# Designing a minibinder against 4-chlorobenzoate–CoA ligase

An exposed β-strand poses a double chemical problem: a binder must satisfy its backbone hydrogen bonds while fitting side chains against the surrounding surface. Here the target was 4-chlorobenzoate–CoA ligase from Micrococcales, possibly a single domain of it, and its strand G69–V72 lay among nonpolar, polar and charged residues. All structures and binding outcomes were computed, not measured.

Target sequence: MNVSPDAVEHVLADVDGVAEACVVGLPDDEWGQSVTAVLVLRPGATAPTLATVRAAVAGRLGAPSAPRGVVVVGSLPLRGPGKPDRSAVAVLARDLLAH

Starting binder, 66 residues: NKPPVTLVLKVKEEKIGEEFLEYAVKNATAFIFSPDGDFVKVIFFFPPDGEEEREKAEEYLRKLLQ

The binder's second strand paired with the target's, F31 bonding to target V72 and F33 to target V70. Its first helix lay against the target loop around A47. Each trial mutated the best design so far, called the reference.

## Trial 1: L21Y and E22V

Once L21Y and E22V were adopted, predicted binding was far looser, with no reliable complex. In the binder's first helix, L21 had rested against target T46, A47 and T49, while E22 only grazed T46. Tyrosine may have been too bulky, although the loss of glutamate could also have mattered.

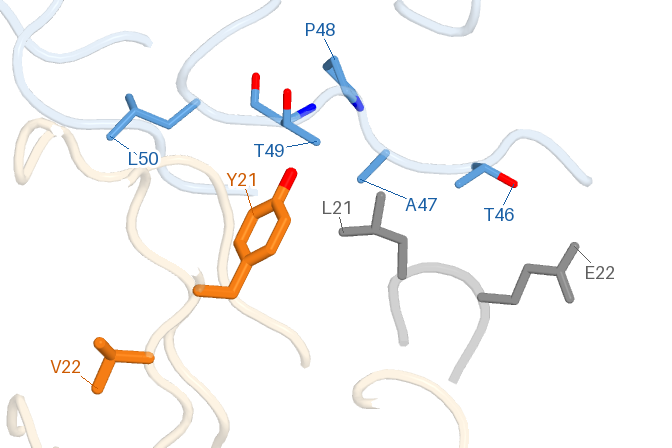
L21Y and E22V, overlaid on the earlier complex near target T46–L50, with old side chains gray, new ones orange and target residues blue. Dashes in these pictures mark polar contacts in a single prediction; the description keeps to bonds found in a majority of the models.

## Trial 2: F33P and F45L

The computed effect of F33P with F45L was strongly negative, and the binder could not be placed with certainty. F33 had contacted target L50 and V70, while F45, on the third strand, met target L96 and H99. Proline lacks the amide hydrogen used in strand pairing, making it the likelier cause.

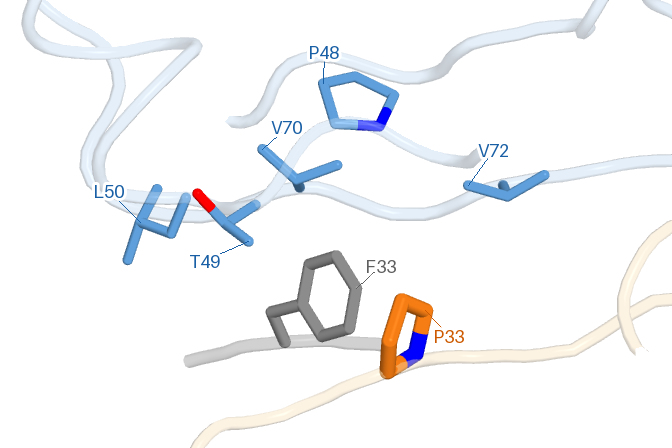
F33P beside target L50, V70 and V72.

## Trial 3: E13S and I32N

Against the reference, E13S with I32N was predicted to bind far worse, yielding no dependable arrangement. Binder loop residue E13 had hydrogen-bonded to the backbone of target A51, and I32 had nestled against target V71, L96 and L97. Serine shortened the first side chain, while asparagine brought a polar amide to a greasy patch. Either could have been costly.

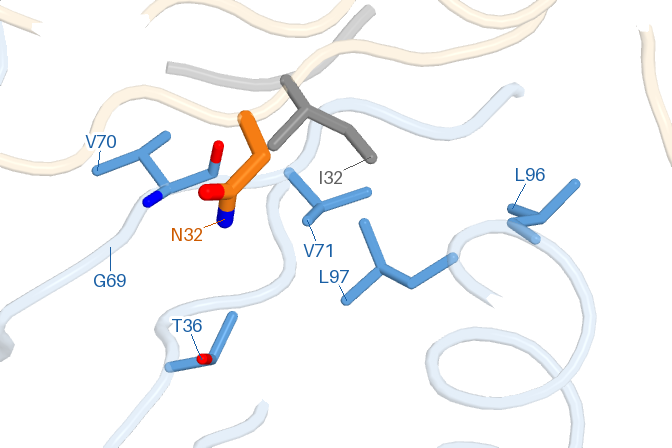
I32N beside target V71, L96 and L97.

## Trial 4: V25F and F33V

The V25F, F33V variant was, as modelled, a much weaker binder with no settled position. Helix residue V25 had touched target L41 and A47. Phenylalanine may have crowded that spot, or valine at 33 may have covered too little of target L50 and V70.

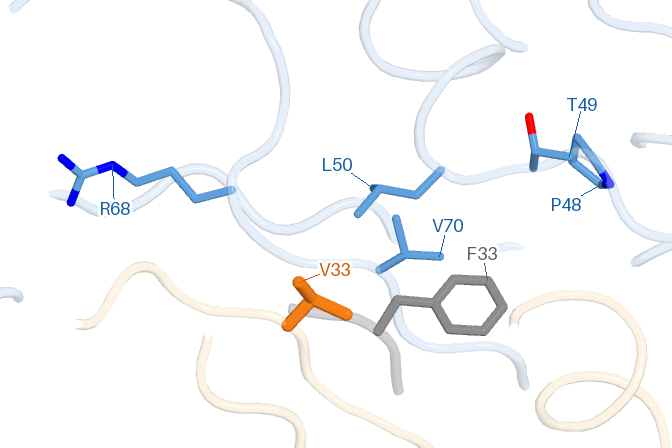
F33V beside target L50, R68 and V70.

## Trial 5: E13K

With E13K applied, predicted binding was greatly reduced, and no trustworthy complex emerged. Lysine reversed the charge and could not accept a hydrogen bond from the backbone of target A51. The starting interface may have relied on that bond.

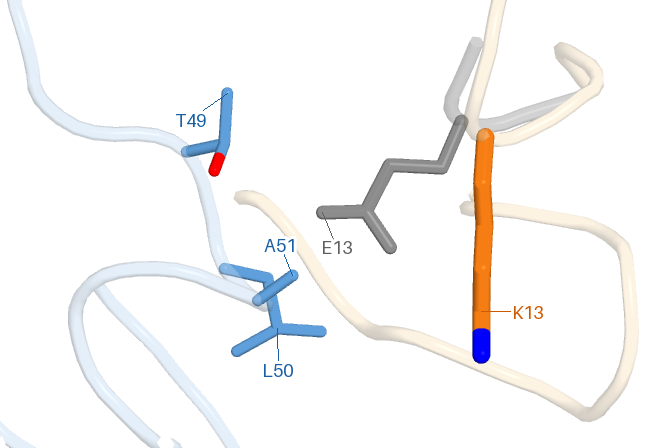
E13K, overlaid on the earlier complex near target T49, L50 and A51.

## Trial 6: A30W, F33L and F45I

Once A30W, F33L and F45I were adopted, the binder was expected to hold far more loosely, and its placement became uncertain. A30, on the pairing strand, had only brushed target V72, V73 and L96. Tryptophan added considerable bulk there while two aromatic contacts became aliphatic, so the causes could not be separated.

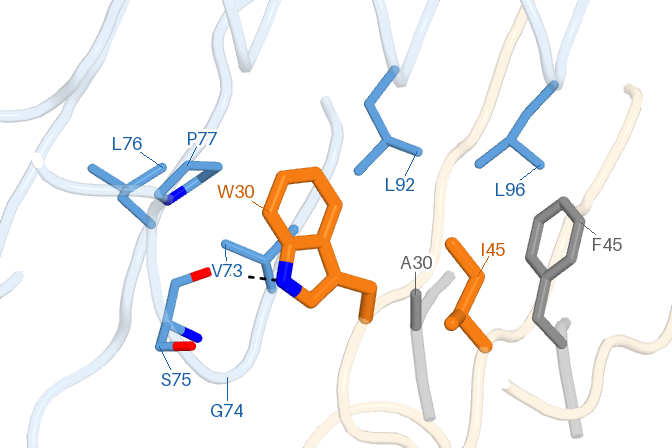
A30W and F45I near target V73, L92 and L96.

## Trial 7: I32M and F33I

The predicted effect of I32M with F33I was positive, and this variant became the reference. M32 retained target V71 and L97 but released L96. I33 kept the backbone bond to target V70 and the contact with L50, though it no longer packed against V70. Binder E13 also lost its packing against target A51.

These losses did not explain the gain. Flexible methionine and strand-favoring isoleucine may together have seated the strand better.

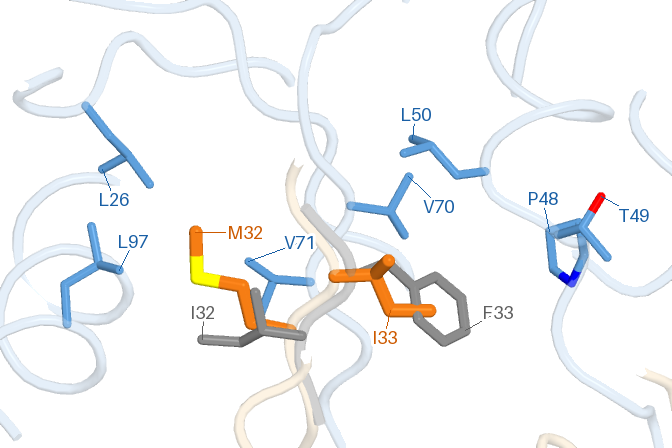
I32M and F33I beside target L50, V70, V71 and L97.

## Trial 8: G17E

Compared with the reference, G17E was predicted to bind about equally and was not retained. Neither glycine nor glutamate at this first-helix position made lasting contact with the target, consistent with the neutral result.

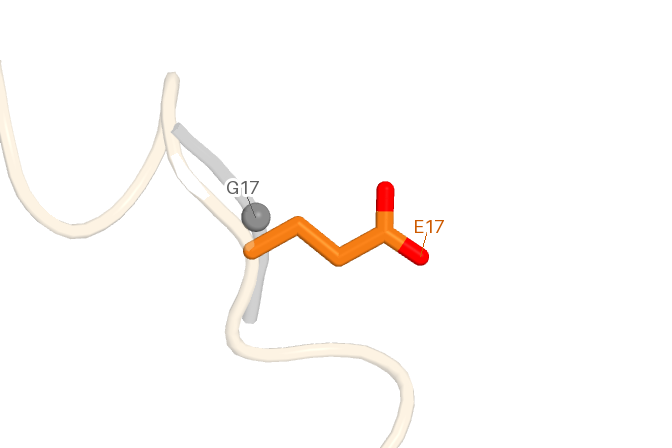
G17E, with no target residue close enough to be drawn.

## Trial 9: L21I

Modelled with the target, the L21I variant appeared far weaker and found no convincing binding arrangement. L21 had lain against target A47 and T49. Isoleucine is equally large but branches nearer the backbone and suits helices less well. Together with the tyrosine trial, this suggested a need for leucine's particular shape.

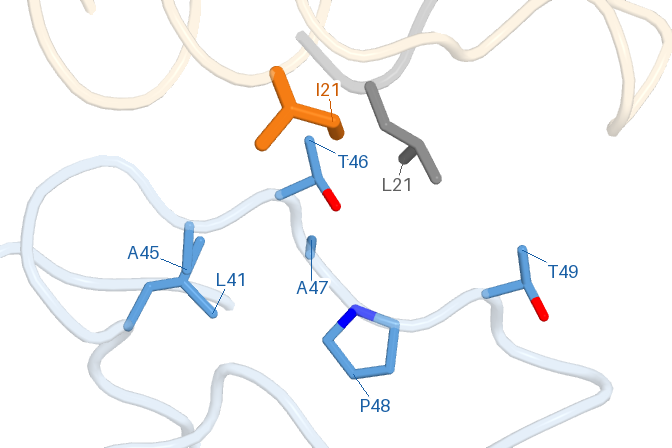
L21I beside target T46, A47 and T49.

## Trial 10: P4K and P35E

With P4K and P35E applied, predicted binding was enhanced, and both were carried forward. In the binder's opening loop, K4 touched target H99 as proline had. On the pairing strand, P35 had contacted target L50 and R68, whereas E35 formed salt bridges with target R54 and R68 and a backbone hydrogen bond with R68.

Glutamate supplied both a complementary charge and the amide hydrogen that proline lacks. This plausibly helped, although it was not tested apart from P4K.

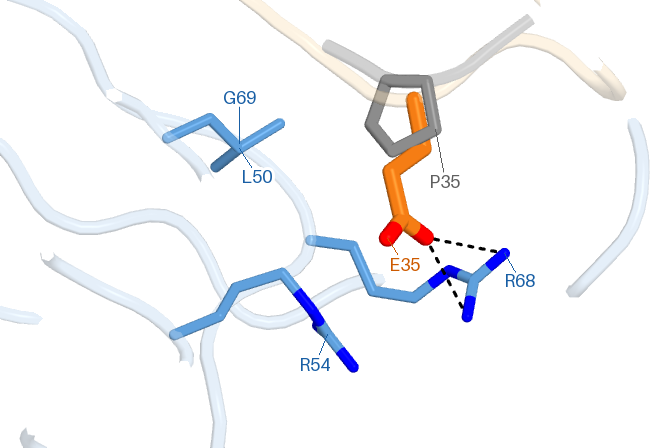
P35E beside target L50, R54 and R68.

## Trial 11: E13F and I43W

Once E13F and I43W were adopted, computed binding was much looser. F13 leaned on target L50, giving up the hydrogen bond to A51. On the third strand, I43 had skimmed target L97, but W43 made no persistent contact. Binder E35 also lost its packing on target R54 and its salt bridge to R68, suggesting that the added bulk shifted the binder.

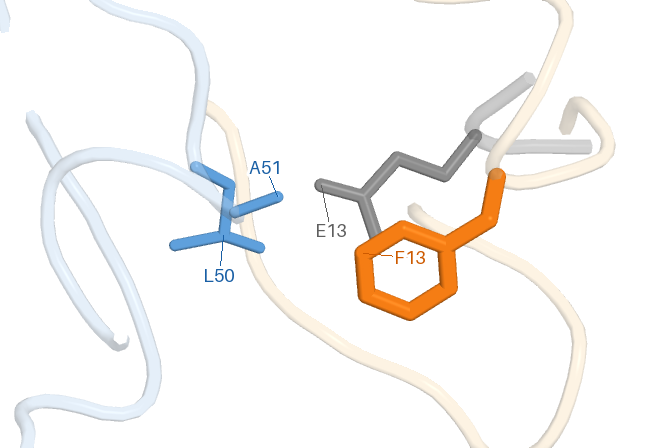
E13F beside target L50 and A51.

## Trial 12: K4N, F31W and E35W

The modelled effect of K4N, F31W and E35W was sharply negative, leaving no credible complex. K4 had touched target H99, and F31 had fitted against target A47 and V72. Tryptophans at 31 and 35 may have crowded the paired strands, and W35 could not form salt bridges. No single mutation could be blamed.

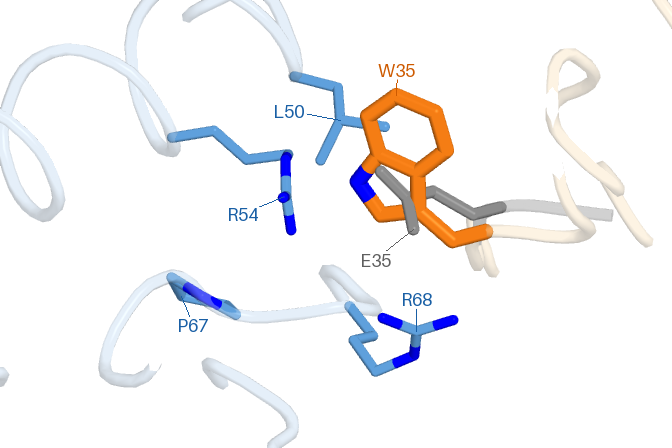
E35W beside target L50, R54 and R68.

## Trial 13: E13K, S34V and F45T

Against the reference, E13K with S34V and F45T gave roughly equivalent predicted binding and was set aside. K13 lost hold of target A51, V34 stayed peripheral near target R68, G69 and L97, and T45 only grazed L96. Binder M32 gained target L96, while I33 lost L50 and E35 stopped packing on R54.

E13K alone had been very damaging to the starting design's prediction. The revised strand, or the accompanying mutations, may have made the A51 bond dispensable.

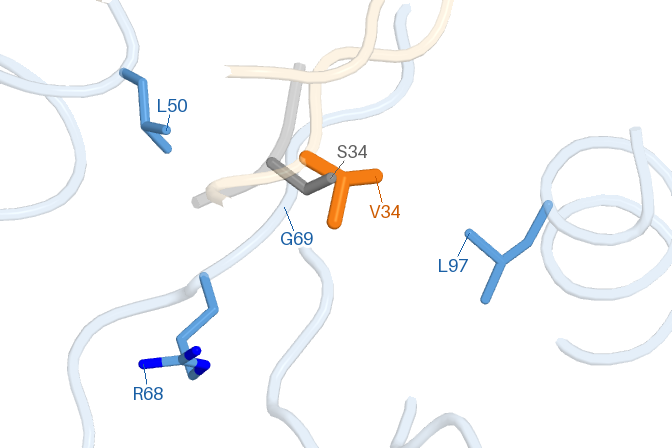
S34V beside target R68, G69 and L97.

## Trial 14: E13F and I43L

The E13F, I43L variant was a far weaker binder in the model. F13 touched target A51 without hydrogen bonding, and L43 brushed target L96 instead of L97. Binder K4 lost target H99, and I33 lost L50. Both E13F variants had fared poorly, casting suspicion on an aromatic ring here, but both had also changed position 43.

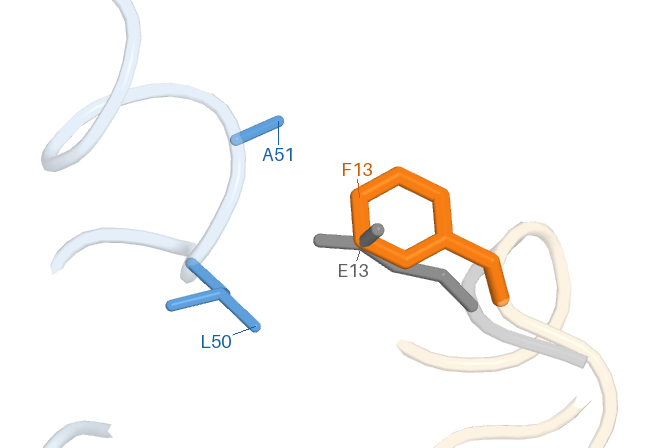
E13F near target L50 and A51.

## Trial 15: E35P and F45I

With E35P and F45I applied, predicted binding was essentially maintained, and the reference stood. P35 returned to target L50 and R68 without the salt bridges or backbone bond, while binder I33 lost L50. I45 contacted target L96 as phenylalanine had. Either isoleucine compensated, or E35 contributed less than its contacts suggested.

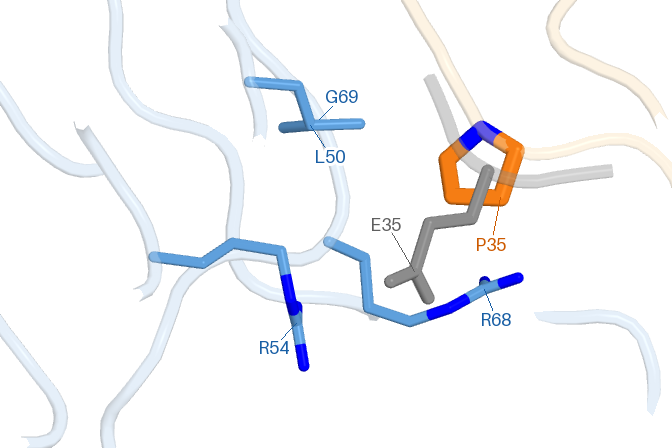
E35P beside target L50, R54 and R68.

## Trial 16: K4N

Once K4N was adopted, the binder was predicted to bind more tightly, and it became the reference. Lysine had rested on target H99, whereas asparagine made only glancing contact with target L96, so the contacts did not account for the improvement. In hindsight, the result pointed toward the tryptophans as the difficulty in trial 12.

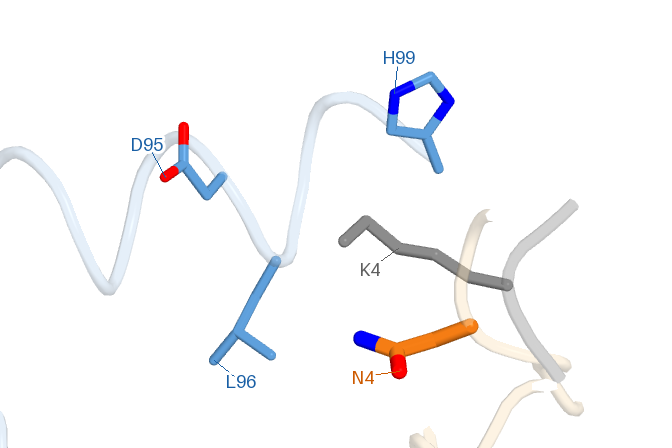
K4N near target D95, L96 and H99.

## Trial 17: E13D, G17E and I43R

The computed effect of E13D, G17E and I43R was positive, and all were kept. E13 had hydrogen-bonded to the backbone of target L50 and A51, but the shorter D13 made no stable contact. Instead, E17 bonded to the L50 backbone and lay against target T49. Binder E14 and E18 also gathered around T49, with E14 hydrogen-bonding to it. R43 remained marginal near target L97, while binder V25 lost target L41 and I33 lost L50.

The hydrogen-bonding role seemed to pass from the binder's loop to its helix. G17E alone had been neutral in an earlier design, so any benefit probably depended on the other changes.

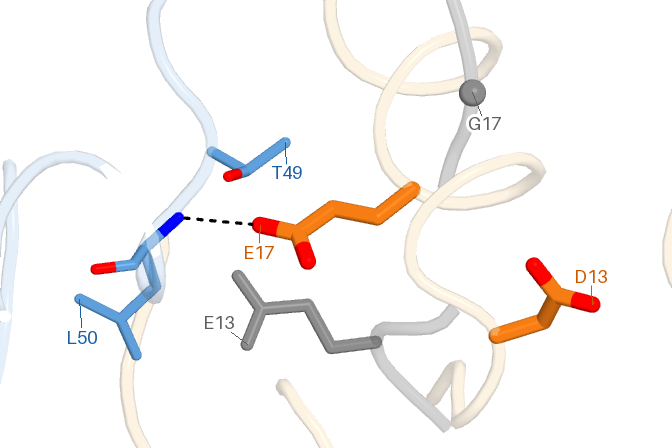
E13D and G17E near target T49 and L50, with the old binder overlaid on the new complex.

## The final design

The trial 17 variant was the best overall, with a confidently modelled interface and far better predicted binding than the start. It carried P4N, E13D, G17E, I32M, F33I, P35E and I43R.

Final sequence: NKPNVTLVLKVKDEKIEEEFLEYAVKNATAFMISEDGDFVKVRFFFPPDGEEEREKAEEYLRKLLQ

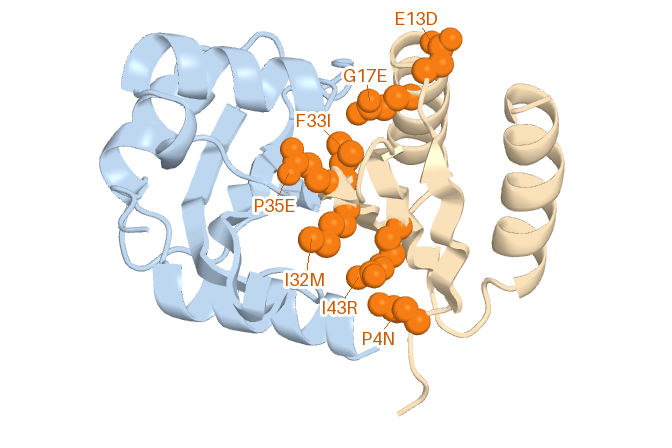
The whole final complex, with the target pale blue, the binder pale orange and side chains that differ from the start as orange spheres.

## What this target wants from a binder

The predictions favored a binder strand paired through positions 31, 33 and 35 with target V72, V70 and R68. Nonpolar side chains suited its core: F31 against target A47 and V72, M32 against V71 and L97, and I33 against V70. Glutamate at 35 complemented target R54 and R68, although proline was tolerated alongside F45I.

On the binder's helix, the models favored leucine at 21 against target A47 and T49, with glutamates at 14 and 17 hydrogen-bonding to target T49 and the L50 backbone. At the margins, asparagine was preferred to lysine at 4, and position 45 accommodated smaller residues in some combinations.

The clearest predicted liabilities were isoleucine at 21 and, in the starting design, lysine at 13. Proline at 33, asparagine at 32 and new aromatics at 13, 21, 25, 30, 31, 35 or 43 also seemed best avoided, though each was tested only with other mutations.